A tryptophan on a β-strand, with more tryptophans in the loop just before it, gives this site on the bacterial copper resistance protein CopC its aromatic character. The binder is a 64-residue miniprotein. All structures and outcomes here are computed predictions about the interface, not measurements.

Target sequence: MDIKHLVAATAALLSVSSFTATAADVAPPSAKAVRGASTYVEVENEPPPRLFVDAPLPEGLAIGVVWIQYRVENLRIVPVFGAGATKVSPRVGHLHITVDNLPWWWADASDNNTIDIAGLPAGEHTVRIELVNPNHKIYATRYVKFNLPVALQHEFHDKEHAHQ

Starting binder: MYRLRIKLIFRKEGPVALYHNVFAPTEEDAEHYIRYKEKAAEILRANGYEVELSIEVEDLTNYL

Structure prediction before any mutation:
Amino acid sequence: MDIKHLVAATAALLSVSSFTATAADVAPPSAKAVRGASTYVEVENEPPPRLFVDAPLPEGLAIGVVWIQYRVENLRIVPVFGAGATKVSPRVGHLHITVDNLPWWWADASDNNTIDIAGLPAGEHTVRIELVNPNHKIYATRYVKFNLPVALQHEFHDKEHAHQ
Amino acid sequence: MYRLRIKLIFRKEGPVALYHNVFAPTEEDAEHYIRYKEKAAEILRANGYEVELSIEVEDLTNYL
């Protein structure tokens, strides 16, 4: 066994043990640490907003729906728009969603952790997800590429469908 | 700008309610989004779910 792997594993365990050994490590993280700053208190020098998206859930693709999980850091997703809101602290904004470079899109301010899209034809697709300020300036862009399988309708009556 | 409030309830035992708050720049964009949601409901029903889909559309053009 490689000593290098053993040392790396030991170092990781020591780091975890160090945090676990203190009484503070048994307490759950604060609301501020998990959910971010209060809307009532201005935050100076806010770190850049970040967007993270996952590949679509295989469970959805198997039935022809697209479920893309996402999360955001350093920005609250809320339905607030306009140039006057660009200076709100803590930072606010929303998502823009575009499918396959089609000319239509929507703003999503639901903050539901999952974008859902359905009714796309079988084949290759791309979803563009943009994290934007309230006046639509882009902070981050993510592309999610996936394949939708051919419809799995295996009914014996395909002749009836084809000739009707 | 058009605001779309979507309520999607599905499941066989006890409902799961998802609420969406979505905005489309034009009526055409809104219509395409609505079709995506209608297709989602259709696919879920085909896969054994009892589904209710409610969509409320508000024209915000004169307020923004």
């Amino acid at each position: 066994m490689d000593i290098k792997h053993l040392v790396a594993a030991t170092a990781a365990l020591l780091s975890v043990s160090s945090f676990t050994a203190t009484a503070a490590d048994v307490a759950p993280p604060s609301a501020k640490a998990v959910r971010g700053a209060s809307t009532y208190v201005e935050v100076e020098n806010e770190p850049p907003p970040r967007l993270f998206v996952d590949a679509p859930l295989p469970e959805g693709l198997a039935i022809g729906v697209v479920w893309i999980q996402y999360r955001v850091e350093n920005l609250r997703i809320v339905p607030v728009f306009g140039a006057g809101a660009t200076k709100v602290s803590p930072r606010v904004g929303h998502l823009h969603i575009t499918v396959d470079n089609l000319p239509w899109w929507w703003a999503d301010a639901s903050d539901n952790n999952t974008i859902d899209i359905a009714g796309l034809p079988a084949g290759e697709h791309t979803v563009r997800i943009e994290l934007v300020n309230p006046n639509h300036k882009i902070y981050a862009t993510r592309y999610v590429k996936f394949n939708l399988p051919v419809a799995l309708q295996h009914e014996f009556h395909d002749k009836e469908h084809a000739h009707q | 700008m058009y605001r779309l409030r979507i309520k999607l309830i599905f499941r066989k035992e006890g409902p799961v309610a998802l609420y969406h708050n979505v905005f489309a720049p034009t009526e055409e964009d809104a219509e395409h989004y609505i079709r995506y949601k209608e297709k989602a409901a259709e696919i879920l029903r085909a896969n054994g779910y009892e589904v209710e889909l409610s969509i409320e559309v508000e024209d915000l053009t004169n307020y923004l």

In the starting model, the binder's second strand pairs with the target's backbone at Ala107, Ala109 and Ser110. Its helix lies across the target's Trp104 and Trp106 and reaches Ile63. Each mutant is made from, and compared with, the best design so far.

## Mutant 1

How should L4I, H20D, N21D and H32N affect binding?

Result: Likely improved, so all four carry forward. On the binder's second strand, Asp20 keeps the hydrogen bond to target Asn112, and Asp21 keeps the backbone pairing with target Ala109 and Ser110. Helix residue 32 still meets target Trp104, while first-strand residue 4 has no steady contact. These unchanged contacts do not explain the gain.

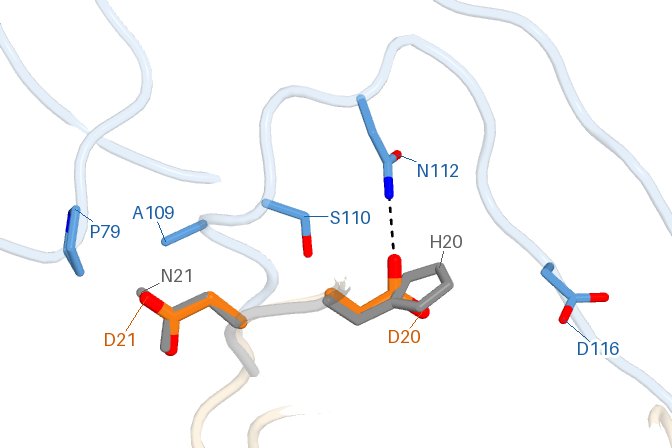
N21D and H20D near target Ala109, Ser110 and Asn112, with old side chains gray, new ones orange and target residues blue. The close-ups each come from a single predicted structure, whose polar contacts are dashed; the text goes by what most predictions agree on, which may be fewer bonds.

## Mutant 2

Are P25A, Y36F, K37E and K39R likely to make the binder stickier?

Result: No, likely far less sticky, with no reliable pose predicted. Previously, the binder's loop residue Pro25 rested on target Trp105, and its helix residues Tyr36 and Lys39 met a largely hydrophobic patch. K37E puts an acid where lysine formed a salt bridge with target Asp116. Repulsion is a plausible cause, though no mutation is tested alone.

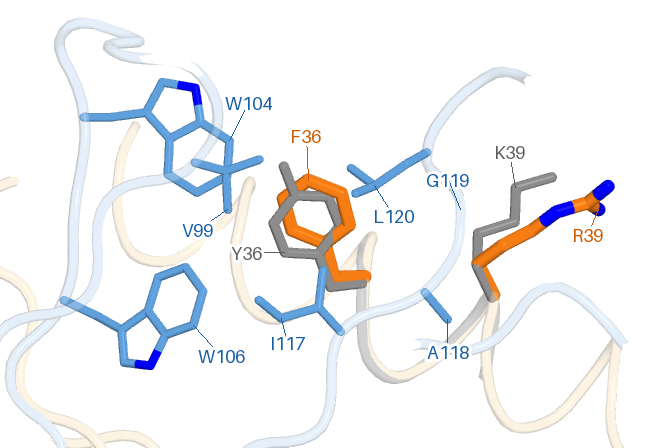
Y36F and K39R laid onto the earlier pose, near target Trp106, Ile117 and Ala118.

## Mutant 3

Would you keep or drop D20M, R35F, A40S and I43P?

Result: Drop them; predicted binding suffers. Binder Met20 cannot make aspartate's hydrogen bond to target Asn112, and neighboring backbone bonds disappear too. In the helix, Phe35 has no steady contact, Ser40 meets target Ala118, and Pro43 trades target Ile63 for Gly64. Weaker strand pairing and a proline-strained helix could both contribute.

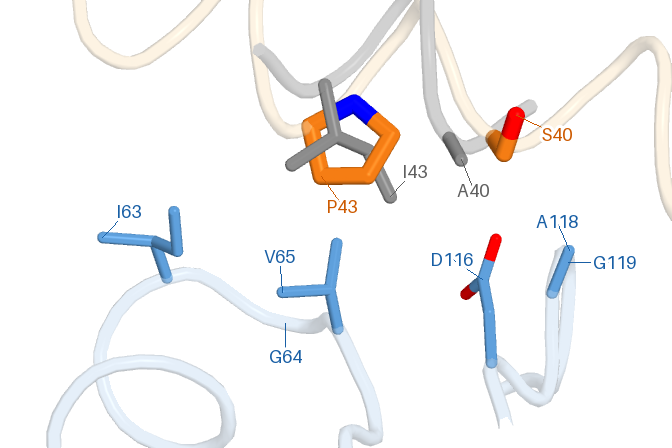
I43P and A40S near target Ile63, Val65 and Ala118.

## Mutant 4

What binding outcome do you expect from F23L and Y36I?

Result: Likely much impaired. On the binder's second strand, Leu23 keeps target Phe81 but loses Pro79. In the helix, Ile36 keeps target Trp104, Trp106 and Ile117 but loses Val99 and Leu120. Each swaps an aromatic ring for a smaller side chain, so reduced hydrophobic coverage may be the cause.

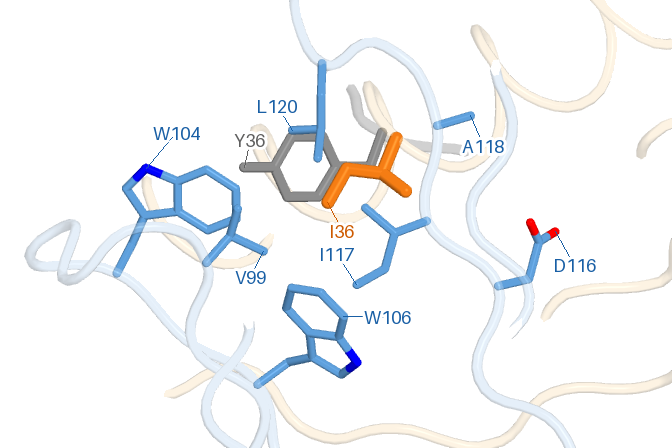
Y36I among target Val99, Trp104, Trp106, Ile117 and Leu120.

## Mutant 5

Should P15E and E52S make the binder stickier?

Result: Yes, likely stickier, and both carry forward. These binder positions, on the second and third strands, have no steady target contact before or after. Replacing proline restores a backbone NH and might steady the strand, but the contacts offer no explanation.

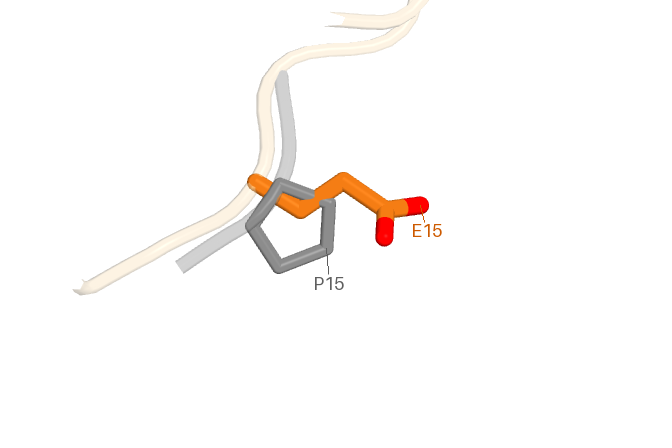
P15E, with the old binder laid onto the new pose and no target residue close enough to draw.

## Mutant 6

Is the mutant with V16L, Y19M, E38R and E42R one to keep?

Result: Drop it; modelled binding weakens. On the binder's second strand, Met19 keeps the backbone bond to target Asn112. Strand residue 16 and helix residue 38 remain without steady contacts. Arg42 loses glutamate's contact with target Glu155, and binder Asp29 loses its hydrogen bond to target Trp105. Which change matters is unclear.

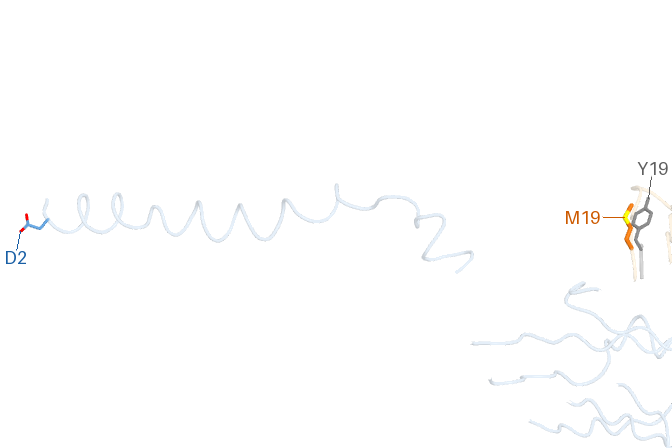
Y19M near target Asp2.

## Mutant 7

How is binding expected to respond to N32I and I43L?

Result: Likely comparable, so neither is adopted. In the binder's helix, Ile32 meets target Trp104 as asparagine did. Leu43 keeps target Val65 and trades Ile63 for Gly64 and Phe156, while binder Glu28 gains a hydrogen bond to Trp104. Both mutated positions seem to tolerate these aliphatic side chains.

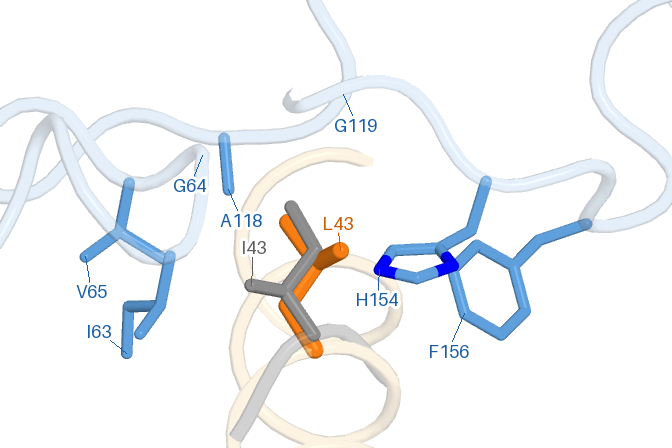
I43L near target Ile63, Gly64, Val65 and Phe156.

## Mutant 8

Are A17N and E56T likely to tighten the binder's grip?

Result: No, likely unchanged, and neither is retained. These binder positions, on the second and third strands, make no steady target contact in either form. Binder Asp20 newly touches target Ser110, with no evident benefit.

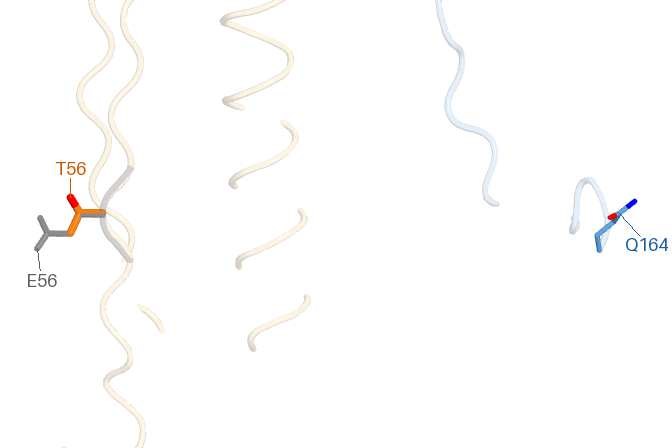
E56T near target Gln164.

## Mutant 9

Would you keep Y33H and E42D, or drop them?

Result: Either way; predicted binding hardly shifts, and the best design so far stays. In the binder's helix, His33 still offers a flat ring to target Trp106. The shorter Asp42 loses target Glu155, and binder Asp29 loses its bond to target Trp105, suggesting that neither contact is essential.

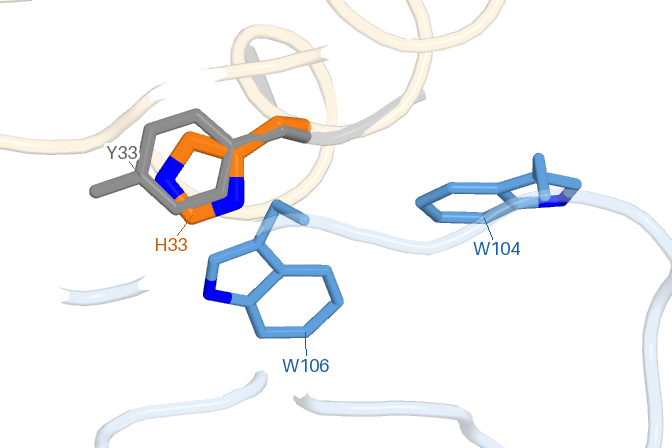
Y33H beside target Trp104 and Trp106.

## Mutant 10

What should E38D, E42A and L44V do to binding?

Result: Likely much impaired. Along the binder's helix, residue 38 still has no steady contact, Ala42 loses target Glu155, and Val44 grazes target Ile63 but no longer Trp67. Such small changes do not explain so large a loss. Aspartate and valine are relatively poor helix formers, so the fold may suffer.

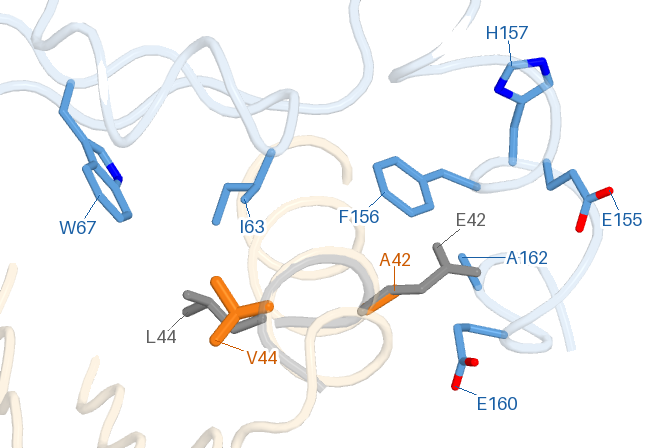
E42A and L44V near target Ile63, Trp67 and Glu155.

## Mutant 11

Are V16T, D29E and N47D likely to make the binder stickier?

Result: No, likely less sticky. Binder strand residue 16 still lacks steady contacts. In the helix, Glu29 preserves the contacts with target Trp104 and Trp105, and Asp47 still touches target Ile63. A new charge against that hydrophobic side chain could be costly, but the contacts reveal no cause.

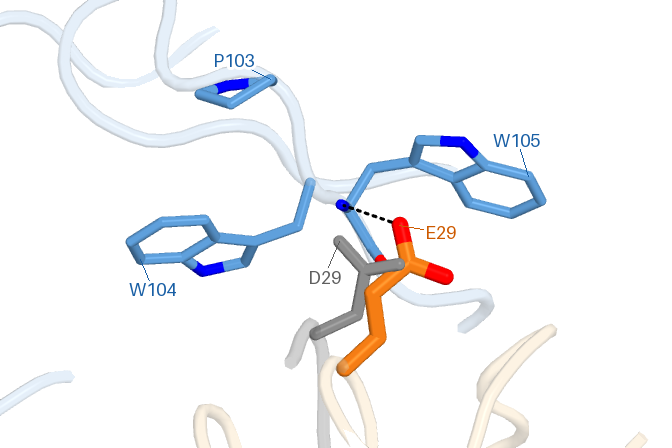
D29E near target Pro103, Trp104 and Trp105.

## Mutant 12

Do you keep or drop F23L with L44D?

Result: Drop it; predicted binding suffers badly, and no dependable pose emerges. The binder's strand loses the ring that covered target Pro79 and Phe81. Its helix gains a charge where leucine brushed target Ile63 and Trp67. Either change could disrupt hydrophobic packing.

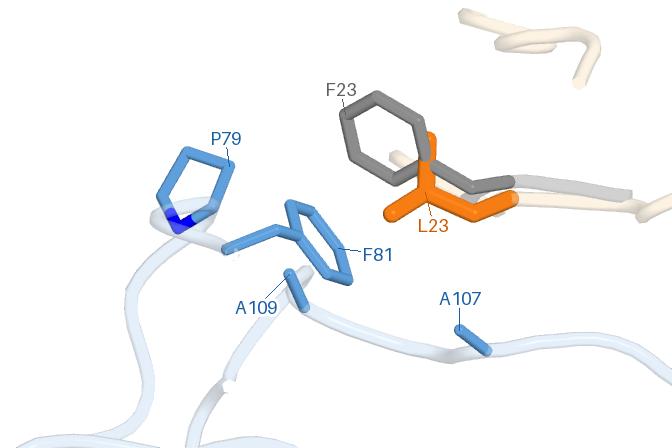
F23L laid onto the earlier pose, near target Pro79 and Phe81.

## Mutant 13

What is the expected effect of V16A and A46Q?

Result: Binding is likely comparable, and neither is adopted. Binder strand residue 16 remains without steady contacts, while the longer Gln46 in the helix just reaches target Gln153 and His154. Binder Lys37 adds a backbone hydrogen bond from target Asp116. These additions appear to count for little.

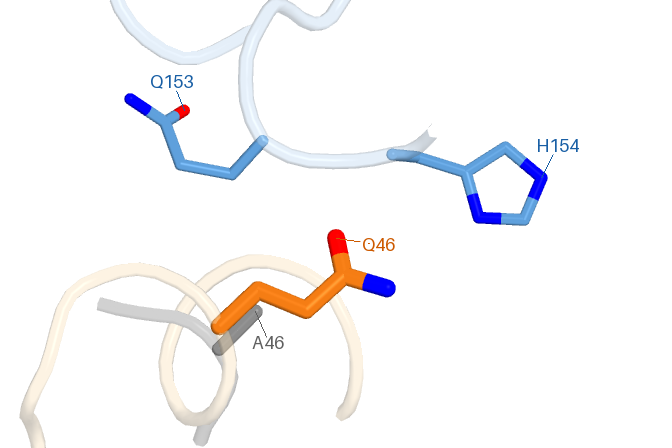
A46Q near target Gln153 and His154.

## Mutant 14

Should I6T and Y36I make the binder stickier?

Result: No, likely unchanged, so both are set aside. Residue 6, on the binder's first strand, has no steady contact. Helix residue Ile36 again loses target Val99 and Leu120 while touching Trp104, Trp106 and Ile117. This tolerance casts suspicion on F23L in mutant 4, although the backgrounds differ.

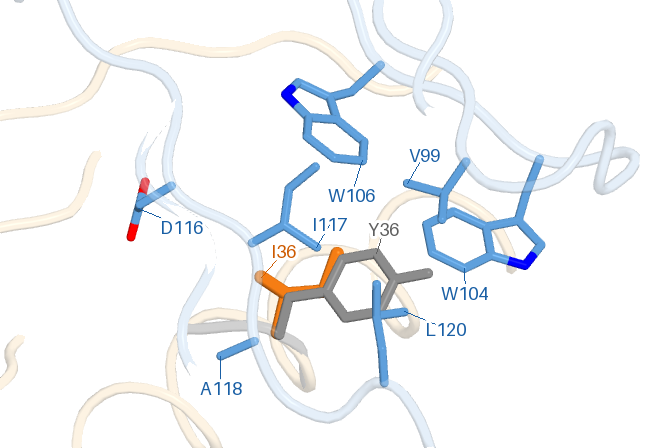
Y36I among target Val99, Trp104, Trp106, Ile117 and Leu120.

## Mutant 15

Would you keep or drop Y19E, E27R and L64Q?

Result: Keep them; predicted binding improves, and all three carry forward. Binder strand residue 19 bonds to target Asn112 through its backbone, which glutamate preserves. Helix residue 27 and terminal residue 64 have no steady contacts. Binder Tyr36 gains packing on target Trp104 as Asp29 loses its bond to Trp105, but that also happens in mutants 6 and 9, so it cannot explain the gain.

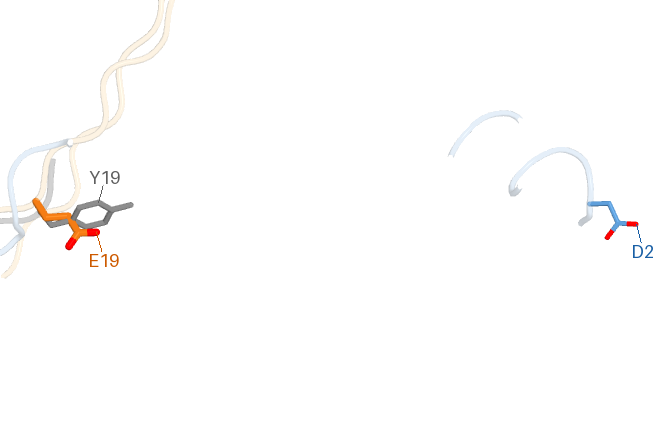
Y19E near target Asp2.

## Mutant 16

How should binding change with V22Y, N32W and Y36M?

Result: Likely impaired. Binder strand residue Tyr22 keeps target Trp106 and Asp108. In the helix, Trp32 leaves target Trp104 for Phe156, and Met36 loses target Val99, Trp104 and Leu120 while gaining Ala118. Backbone pairing with target Ser110 also breaks. The added bulk at 22 and 32 may push the binder out of position.

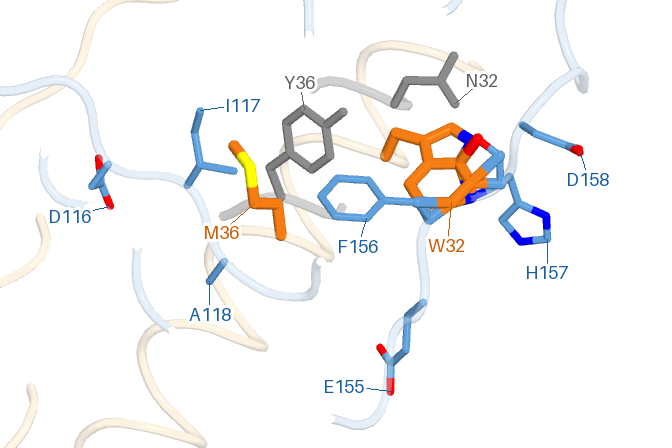
Y36M and N32W near target Ile117, Ala118 and Phe156.

## Mutant 17

Are D21E and F23L likely to make the binder stickier?

Result: No, likely less sticky, so neither is kept. Both binder residues retain their backbone bonds along the paired strand. Leu23 again loses target Pro79, and although Glu21 now touches it, a charged side chain is probably a poor substitute for the ring. Every mutant containing F23L fares worse, but none tests it alone.

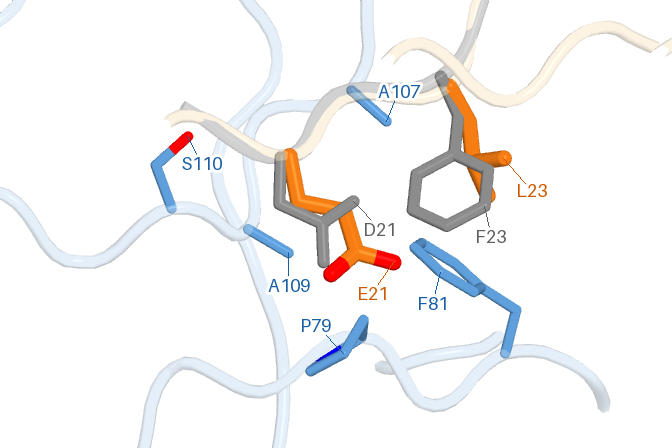
D21E and F23L near target Pro79, Phe81, Ala109 and Ser110.

## What the predictions favor

The best design overall is mutant 15, which includes the mutations of mutants 1 and 5. It is predicted to bind far better than the start, with a confidently modelled interface.

Final binder: MYRIRIKLIFRKEGEVALEDDVFAPTREDAENYIRYKEKAAEILRANGYEVSLSIEVEDLTNYQ

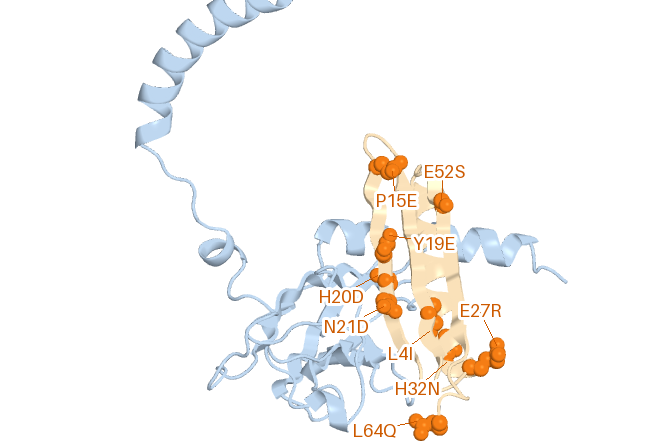
The final complex, with the target pale blue, the binder pale orange and side chains that differ from the start as orange spheres.

The predictions favor a binder strand, residues 19 to 23, whose backbone bonds to target Ala107, Ala109, Ser110 and Asn112. It carries a hydrogen-bonding side chain at 20, a compact valine at 22 and an aromatic ring at 23 over target Pro79 and Phe81. Binder Pro25 follows, against target Trp105.

In the binder's helix, they favor a ring at 33 against target Trp106, a hydrophobic side chain at 36 and a positive charge at 37 facing target Asp116. Tyrosine gives the broadest coverage at 36, though isoleucine can be tolerated. Modest side chains at 29 and 32 meet target Trp104, Lys39 lies over target Ala118 and Gly119, and isoleucine or leucine at 43 covers target Val65.

The predicted gains come with changes to noncontacting residues or with swaps that preserve contacts, and no single mutation can take the credit. With the same caution, the predictions argue against leucine at binder position 23, bulky rings at 22 and 32, an acid at 37 or 47, proline within the helix, and replacing Leu44 with something smaller or charged.